Minibinder design against a cystatin domain-containing protein from Opisthorchiidae

Target sequence: MWVSLVVAFACLSVYETQAYRFGLLGGYSQPECPTDEQQKMFSSMIQQSGQENGLSELDGSSTVDVLQVEMQIVQGTNYRGLVRVNDNDCYTVVIHEDLPNQYGSDGPYSILGVNDAECSPEIDC

Starting binder sequence: NEEREALEEILEALLNAALRITEIMKEIYENSGESPEGKEMRDRLAEIHKIIHKGIVAVQSILAQ

Predicted complex (target, then binder):
């Protein structure tokens, strides 16, 4: 057991730059195409709370297109979406969904963060 | 590397278990709402989810090294 762990650590130092298929760096899954439910969730949350989370130029006529979604299991679920607004600017938006024993009157979703991003999804949808 | 592959399989199983528990909790909520019985069932499942989540974090940490 212990000897196998020492060998495993030595091998890992050779592979530490290797990409992990399951999103092990940072704990997110591989990117996937959004489900219809995920597209609606991102669109709804961005329209409700996007301006106060850094999307200050967003308005009621803005379009939101989710290009890819990654998932992280926490106490609940974090969704990291690459979104394109008005067919022009892209952002990484992280939305948290509460575990169902934690639902409050505010609903289960909250935006955790928005960052500028390249419109370069890893997958075609 | 058999040990890494075994950890990746364990991680996949833990992730799937966590997702299934979450789905069961959602179903209970849809059927029971905020009833005390439903809430107790969801809280018990959340305790199991917490244990599984600790396992996920531990395995992810080892695989990230």
């Amino acid at each position: 057991m212990w000897v196998s762990l020492v060998v495993a650590f030595a091998c890992l130092s050779v592979y530490e730059t290797q990409a992990y298929r399951f999103g092990l760096l940072g704990g997110y899954s591989q990117p996937e195409c959004p489900t219809d439910e995920q597209q609606k969730m991102f669109s709804s949350m961005i329209q409700q709370s996007g301006q106060e989370n850094g999307l200050s130029e967003l308005d009621g006529s803005s379009t939101v297109d989710v290009l890819q979604v990654e998932m992280q299991i926490v106490q609940g679920t974090n969704y990291r979406g690459l979104v394109r607004v008005n067919d022009n600017d892209c952002y990484t938006v992280v939305i948290h969904e509460d575990l169902p024993n934690q639902y409050g009157s505010d609903g289960p979703y909250s935006i955790l963060g928005v960052n500028d991003a390249e419109c370069s999804p890893e997958i075609d949808c | 590397n058999e040990e890494r592959e075994a950890l990746e399989e364990i991680l996949e199983a833990l992730l799937n278990a966590a997702l299934r528990i979450t789905e069961i909790m959602k179903e209970i909520y849809e059927n029971s709402g905020e009833s005390p019985e439903g809430k107790e069932m969801r809280d018990r499942l959340a305790e199991i989810h917490k244990i599984i989540h600790k396992g996920i974090v531990a395995v992810q940490s080892i695989l990230a090294q």

All structures and binding outcomes here are predictions from modeled interfaces, not measurements.

Trial 1. E12Q + H53Y + Q60E. In the starting binder, E12 has no steady contact, H53 rests on target V74, and Q60 grazes target G27. Predicted affinity rises, and this becomes the parent for the next trial. Q12 lies against target R21 and F22 and hydrogen bonds to the F22 backbone. Y53 covers target V74 and Q75, while E60 meets target L25 and hydrogen bonds to the G26 backbone. The polar anchors and larger ring could all help, but none is tested alone.

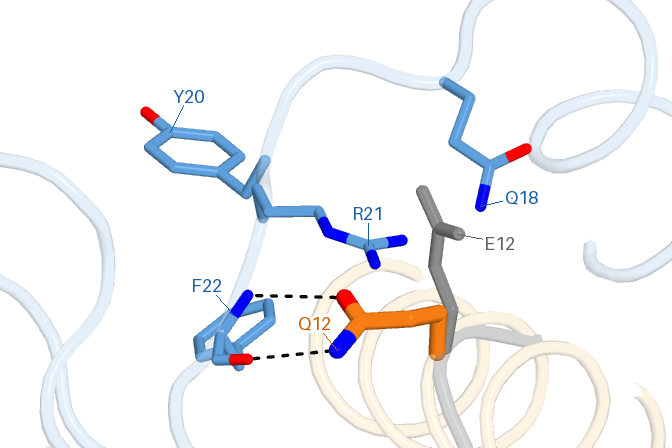
Overlay of E12Q near target Q18, Y20, R21 and F22, with the old side chain gray, the new one orange and target residues blue. Each close-up shows one of several predicted models, with close polar atoms joined by dashes; some don't hold up in repeat predictions, and the text doesn't count them.

Trial 2. H49I + E60K. Binder H49 sits against target L99, and E60 holds the target's L25–G26 loop. The variant scores far below the parent, with no reliable pose. Lysine cannot accept a hydrogen bond as glutamate does, so it may release that loop, although losing the histidine could matter too.

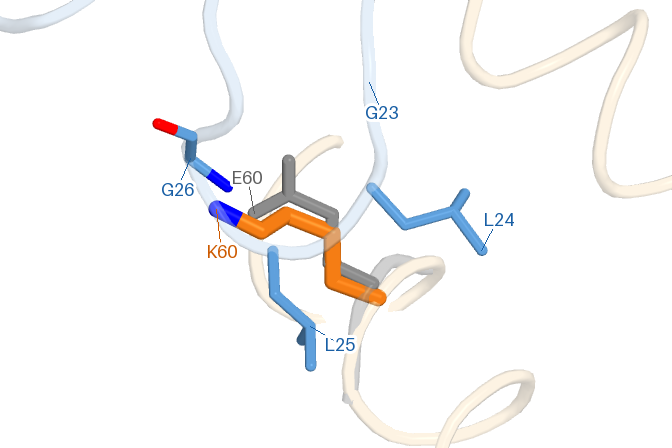
Overlay of E60K near target G23, L24, L25 and G26.

Trial 3. Q12L + A46R + E60A. Q12 and E60 bond to the target backbone, and A46 lies against target N101. Predicted affinity falls sharply, and the binder cannot be placed with confidence. Leucine and alanine cannot make those side-chain hydrogen bonds, and arginine may be too large beside N101.

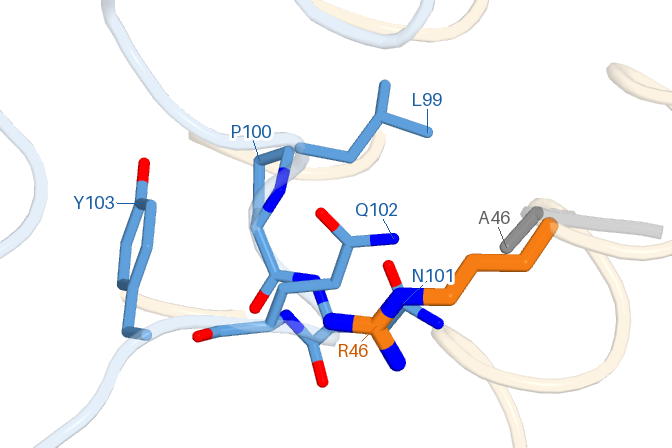
Overlay of A46R near target L99, P100, N101 and Y103.

Trial 4. E8G + D43P + R44V. E8 brushes target L24, D43 hydrogen bonds to target N101, and R44 has no lasting contact. This design scores below the parent. None of the new residues engages the target, binder R42 loses its hold on target P100, and Q12 leaves target R21. Glycine and proline both tend to weaken helices, which may explain these wider losses.

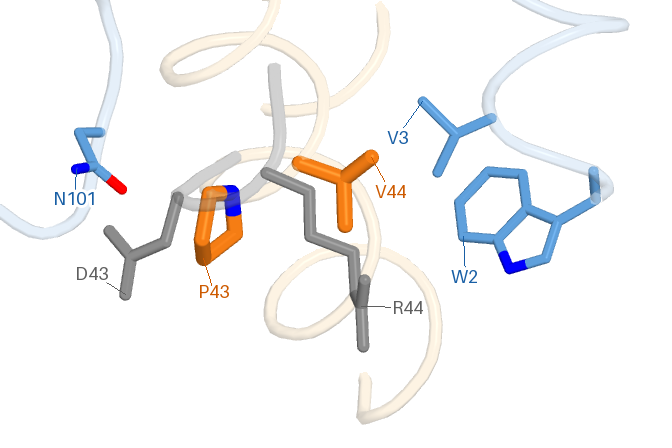
R44V and D43P with target W2, V3 and N101.

Trial 5. T22L + Y53W. Binder T22 lightly touches target T77, L99 and P100, while Y53 covers target V74 and Q75. Predicted affinity falls. W53 finds no new partners, L22 makes only glancing contacts, and binder M25 and R42 stop packing against target L99 and P100, respectively. The added bulk may disturb the fit.

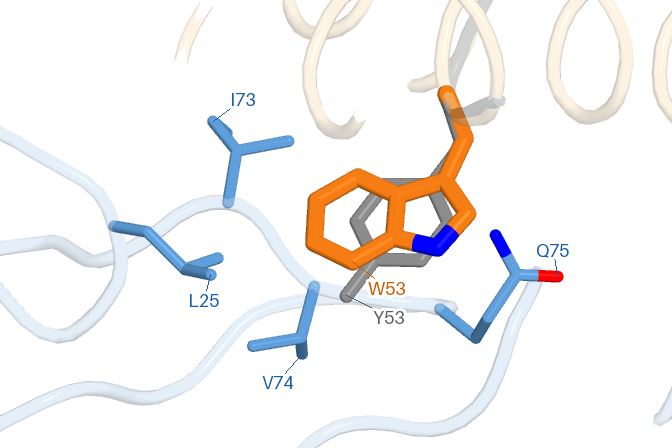
Y53W with target L25, I73, V74 and Q75.

Trial 6. A13R + L15R + K26M. A13 grazes target V14, and L15 packs against target F22 and I73. K26 forms a salt bridge with target E97, hydrogen bonds to Y79 and touches P100. The result scores far below the parent and has no dependable pose. Placing a charge on a hydrophobic patch and removing a salt bridge are both plausible causes.

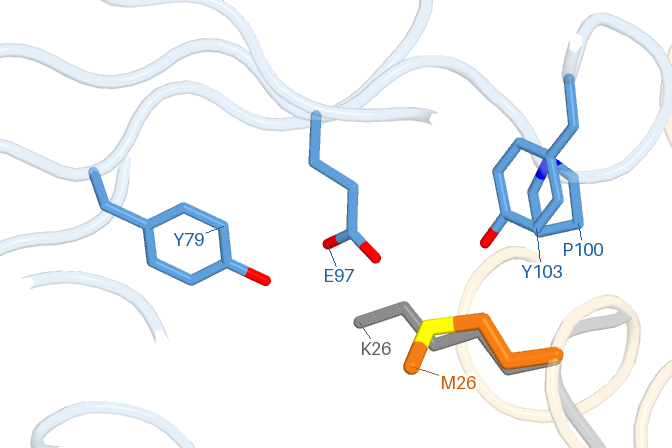
Overlay of K26M near target Y79, E97, P100 and Y103.

Trial 7. Q12N + L15Q. Q12 contacts target R21 and F22, and L15 sits on target F22 and I73. Predicted affinity is essentially unchanged, so the parent stays. N12 hydrogen bonds to the target backbone at Y20 and F22, Q15 keeps leucine's partners, and Y53 gains target I73. An amide seems to suffice at 12, and a neutral side chain near leucine's size appears tolerable at 15, though the two effects could offset each other.

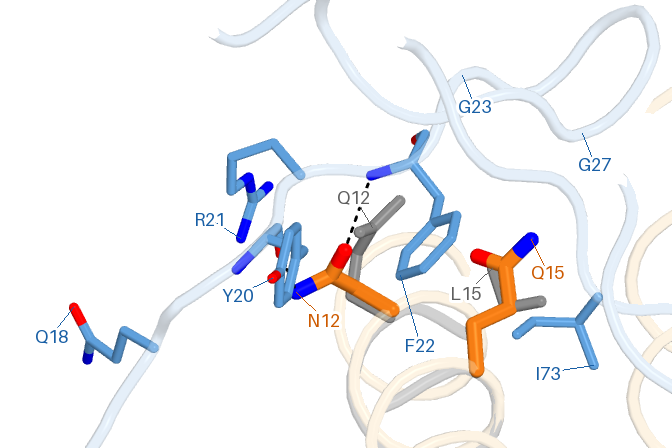
Q12N and L15Q with target Y20, R21, F22 and I73.

Trial 8. E23M + E30K + N31E. None of these residues, all on the binder's first helix, has a steady target contact. The variant scores above the parent and replaces it. M23 settles on target V14 and T17, E31 meets target V6, and K30 remains free. Binder T22 also packs against target P100. Methionine may suit the target's largely hydrophobic N-terminal stretch better than glutamate, but its share of the gain is unknown.

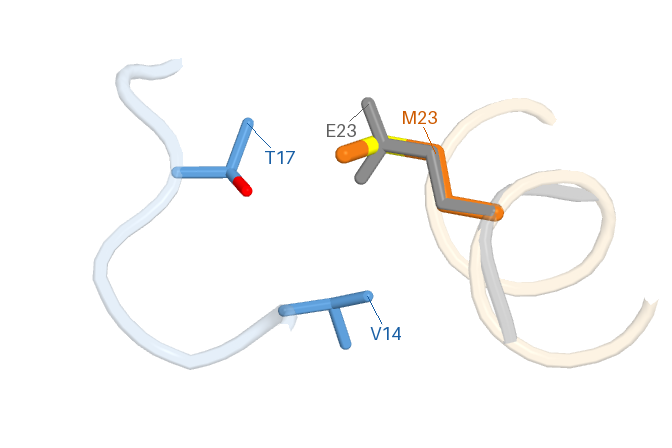
Overlay of E23M near target V14 and T17.

Trial 9. L15A + K26L. L15 bridges target F22 and I73, while K26 pairs with target E97 and rests on P100. There is a large fall in predicted affinity. A15 reaches only F22, L26 merely skims target P100 and Y103, and Q12 loses target R21. Reduced packing and the missing charge pair probably both count.

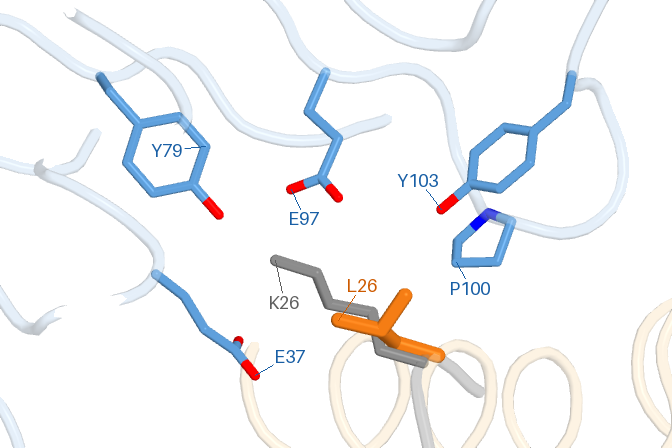
K26L with target Y79, E97, P100 and Y103.

Trial 10. L15W + K26N + K39N. L15 and K26 start with those same contacts, and K39 grazes target N101. This combination scores far below the parent, and no trustworthy pose emerges. Tryptophan may overfill the space by target F22 and I73, and asparagine cannot form the salt bridge.

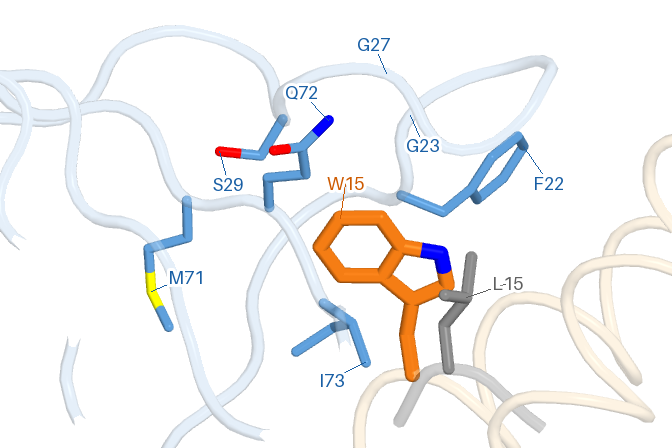
L15W with target F22, S29, M71 and I73.

Trial 11. R20G + K26N + E27L. Binder R20 hydrogen bonds to the backbone of target V14 and T17, K26 pairs with target E97, and E27 touches target A10. Predicted affinity falls steeply. G20 loses both hydrogen bonds, N26 bonds to target Y103 instead of E97, and L27 stays on A10. A new salt bridge from binder E9 to target R21 does not compensate. Every K26 replacement accompanies a large loss, suggesting that its charge matters, although none is made alone.

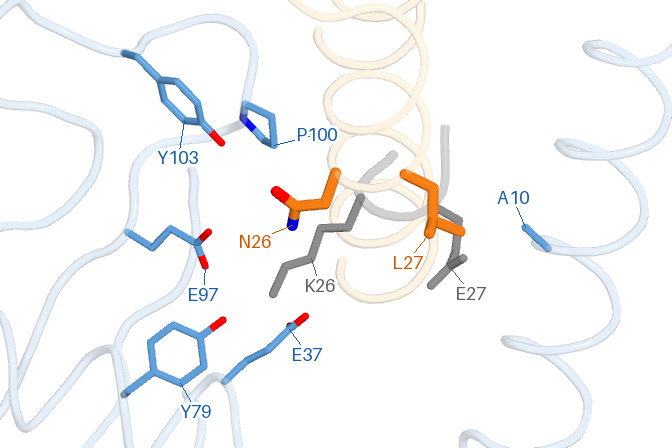
K26N and E27L with target A10, Y79, E97 and Y103.

Trial 12. E8L + T22W + D43Y. E8 lies on target L24, T22 on target P100, and D43 hydrogen bonds to target N101. The design scores far below the parent. W22 spreads across target G76, T77 and E97 through L99, but L8 scarcely reaches L24, Y43 trades its hydrogen bond for packing, and Q12 loses target R21. Together with trial 5, this suggests that bulk at 22 fits poorly even when it touches more residues.

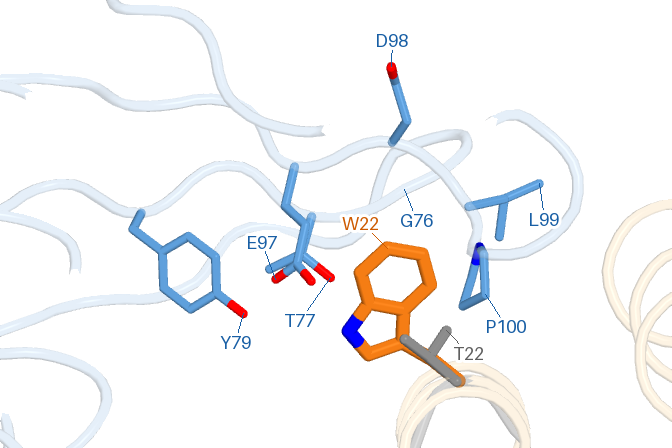
Overlay of T22W near target G76, T77, E97, D98 and L99.

Trial 13. L19I + E37D + E60A. L19 nestles against target Y20, M71 and I73, E37 touches target V3, and E60 holds target L25 and G26. Predicted affinity falls by a wide margin. I19 exchanges Y20 for target F22, D37 moves to target W2, and A60 keeps L25 without the G26 hydrogen bond. Q12 and K26 also lose some packing. The missing bond is a likely contributor, since all three variants that replace E60 fare much worse.

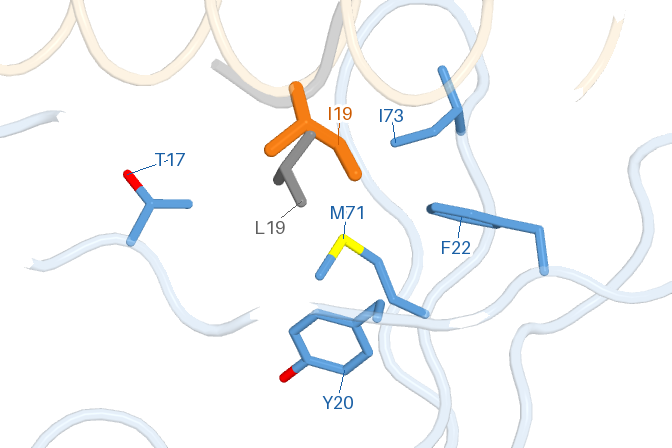
L19I with target Y20, F22, M71 and I73.

Trial 14. L15F + R20Q + E31Q. L15 contacts target F22 and I73, R20 bonds to target V14 and T17, and E31 touches target V6. The variant scores below the parent. F15 leaves F22 for target S29 and M71 while keeping I73, Q20 loses arginine's bonds, and Q31 adds target F9. Other binder residues gather on I73, but L19 loses it, N16 loses its bond to target Y20, and T22 leaves target P100. The larger ring may unsettle the central packing.

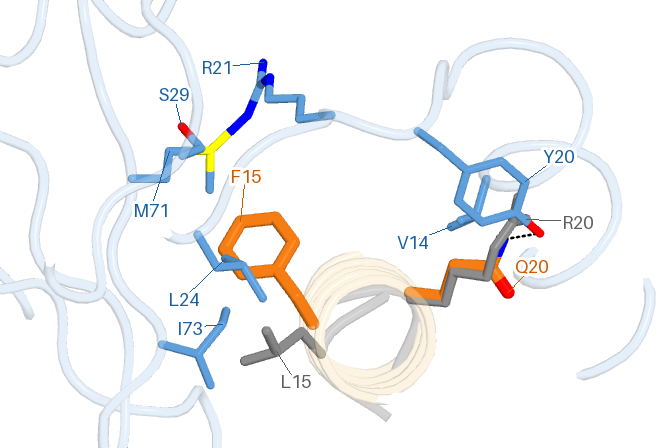
L15F and R20Q with target V14, Y20, S29, M71 and I73.

Trial 15. A18V + I24V + E31D. A18 grazes target I73, I24 packs against target C11 and V14, and E31 meets target V6. Predicted affinity falls a long way. V18 gains a firmer contact with I73, V24 shifts to target A10, D31 loses contact, and D43 drops its bond to target N101. These modest changes do not readily explain so large a loss.

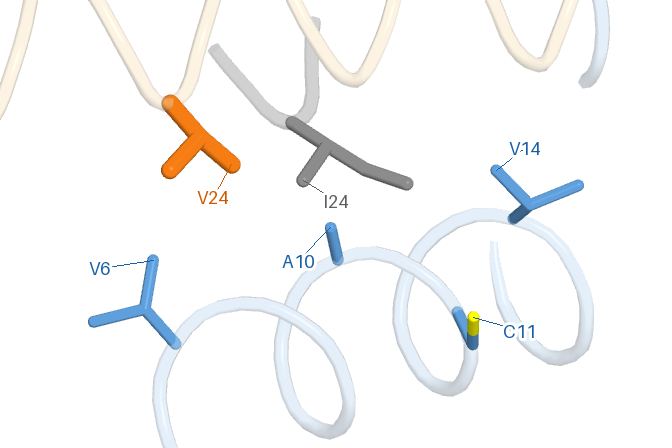
I24V with target V6, A10, C11 and V14.

Trial 16. R42I + A46G. On the second helix, R42 hydrogen bonds to the target P100 backbone, and both residues lie against target N101. Predicted affinity rises, making this the new parent. I42 packs against P100 and N101, G46 only brushes N101, and T22 moves from P100 to target L99. The hydrogen bonds from positions 42 and 43 both disappear, so neither seems essential. Isoleucine may suit the proline ring while glycine leaves the loop room, but their effects are not separated.

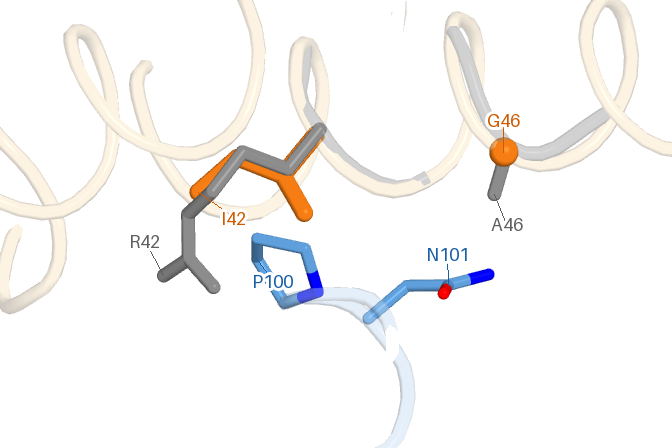
Overlay of R42I and A46G near target P100 and N101.

Trial 17. L15M + I24F. L15 rests on target F22 and I73, while I24 has no steady contact in this parent. The variant scores below it. M15 keeps leucine's partners, F24 reaches target V7 and C11, and the pose shifts. The new aromatic contact may favor a poorer placement, though methionine could also contribute.

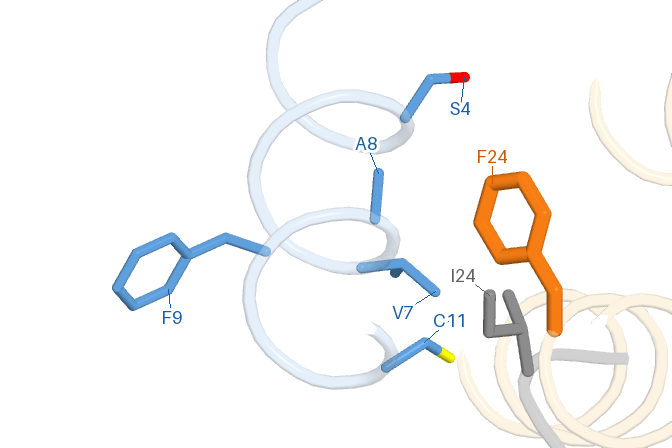
I24F with target V7, A8, F9 and C11.

The best design comes from trial 16 and carries E12Q + E23M + E30K + N31E + R42I + A46G + H53Y + Q60E. It scores far above the starting binder, with a confidently predicted interface.

Final binder sequence: NEEREALEEILQALLNAALRITMIMKEIYKESGESPEGKEMIDRLGEIHKIIYKGIVAVESILAQ

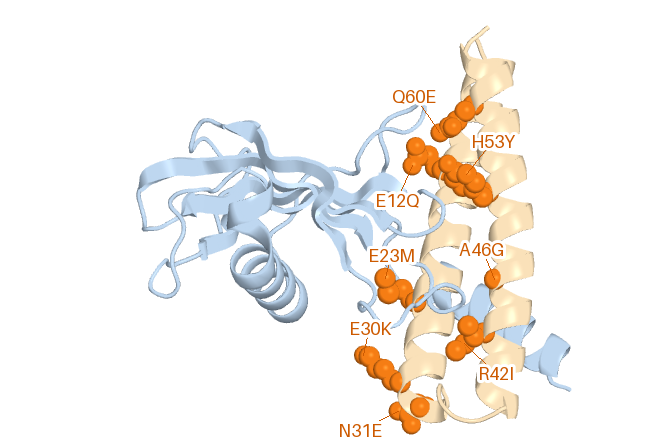
The final complex, with the target pale blue, the binder pale orange and side chains that differ from the start as orange spheres.

The predictions favor a binder that holds three regions of this target, though these preferences all come from combined substitutions. Along the target's Y20–G26 loop, they favor backbone hydrogen bonds from an amide at binder position 12, from N16 and from E60. Binder E8 rests on target L24, and E9 pairs with target R21.

On the hydrophobic surface around target F22, M71 and I73, they favor leucines at binder positions 15 and 19, with Y53 covering target V74 and Q75. Glutamine appears tolerable at 15 alongside N12.

Around target E97–Y103, they favor binder K26 for the salt bridge, a compact residue at 22, nonpolar I42 and a very small residue at 46. Binder M25 and H49 pack against target L99, and Y29 against target Y103. Contacts with the target's N-terminal stretch vary between models and are a less dependable foundation.

The predictions argue against replacing K26 or E60, putting a charge, a ring or a much smaller side chain at 15, enlarging 22, or introducing proline at 43.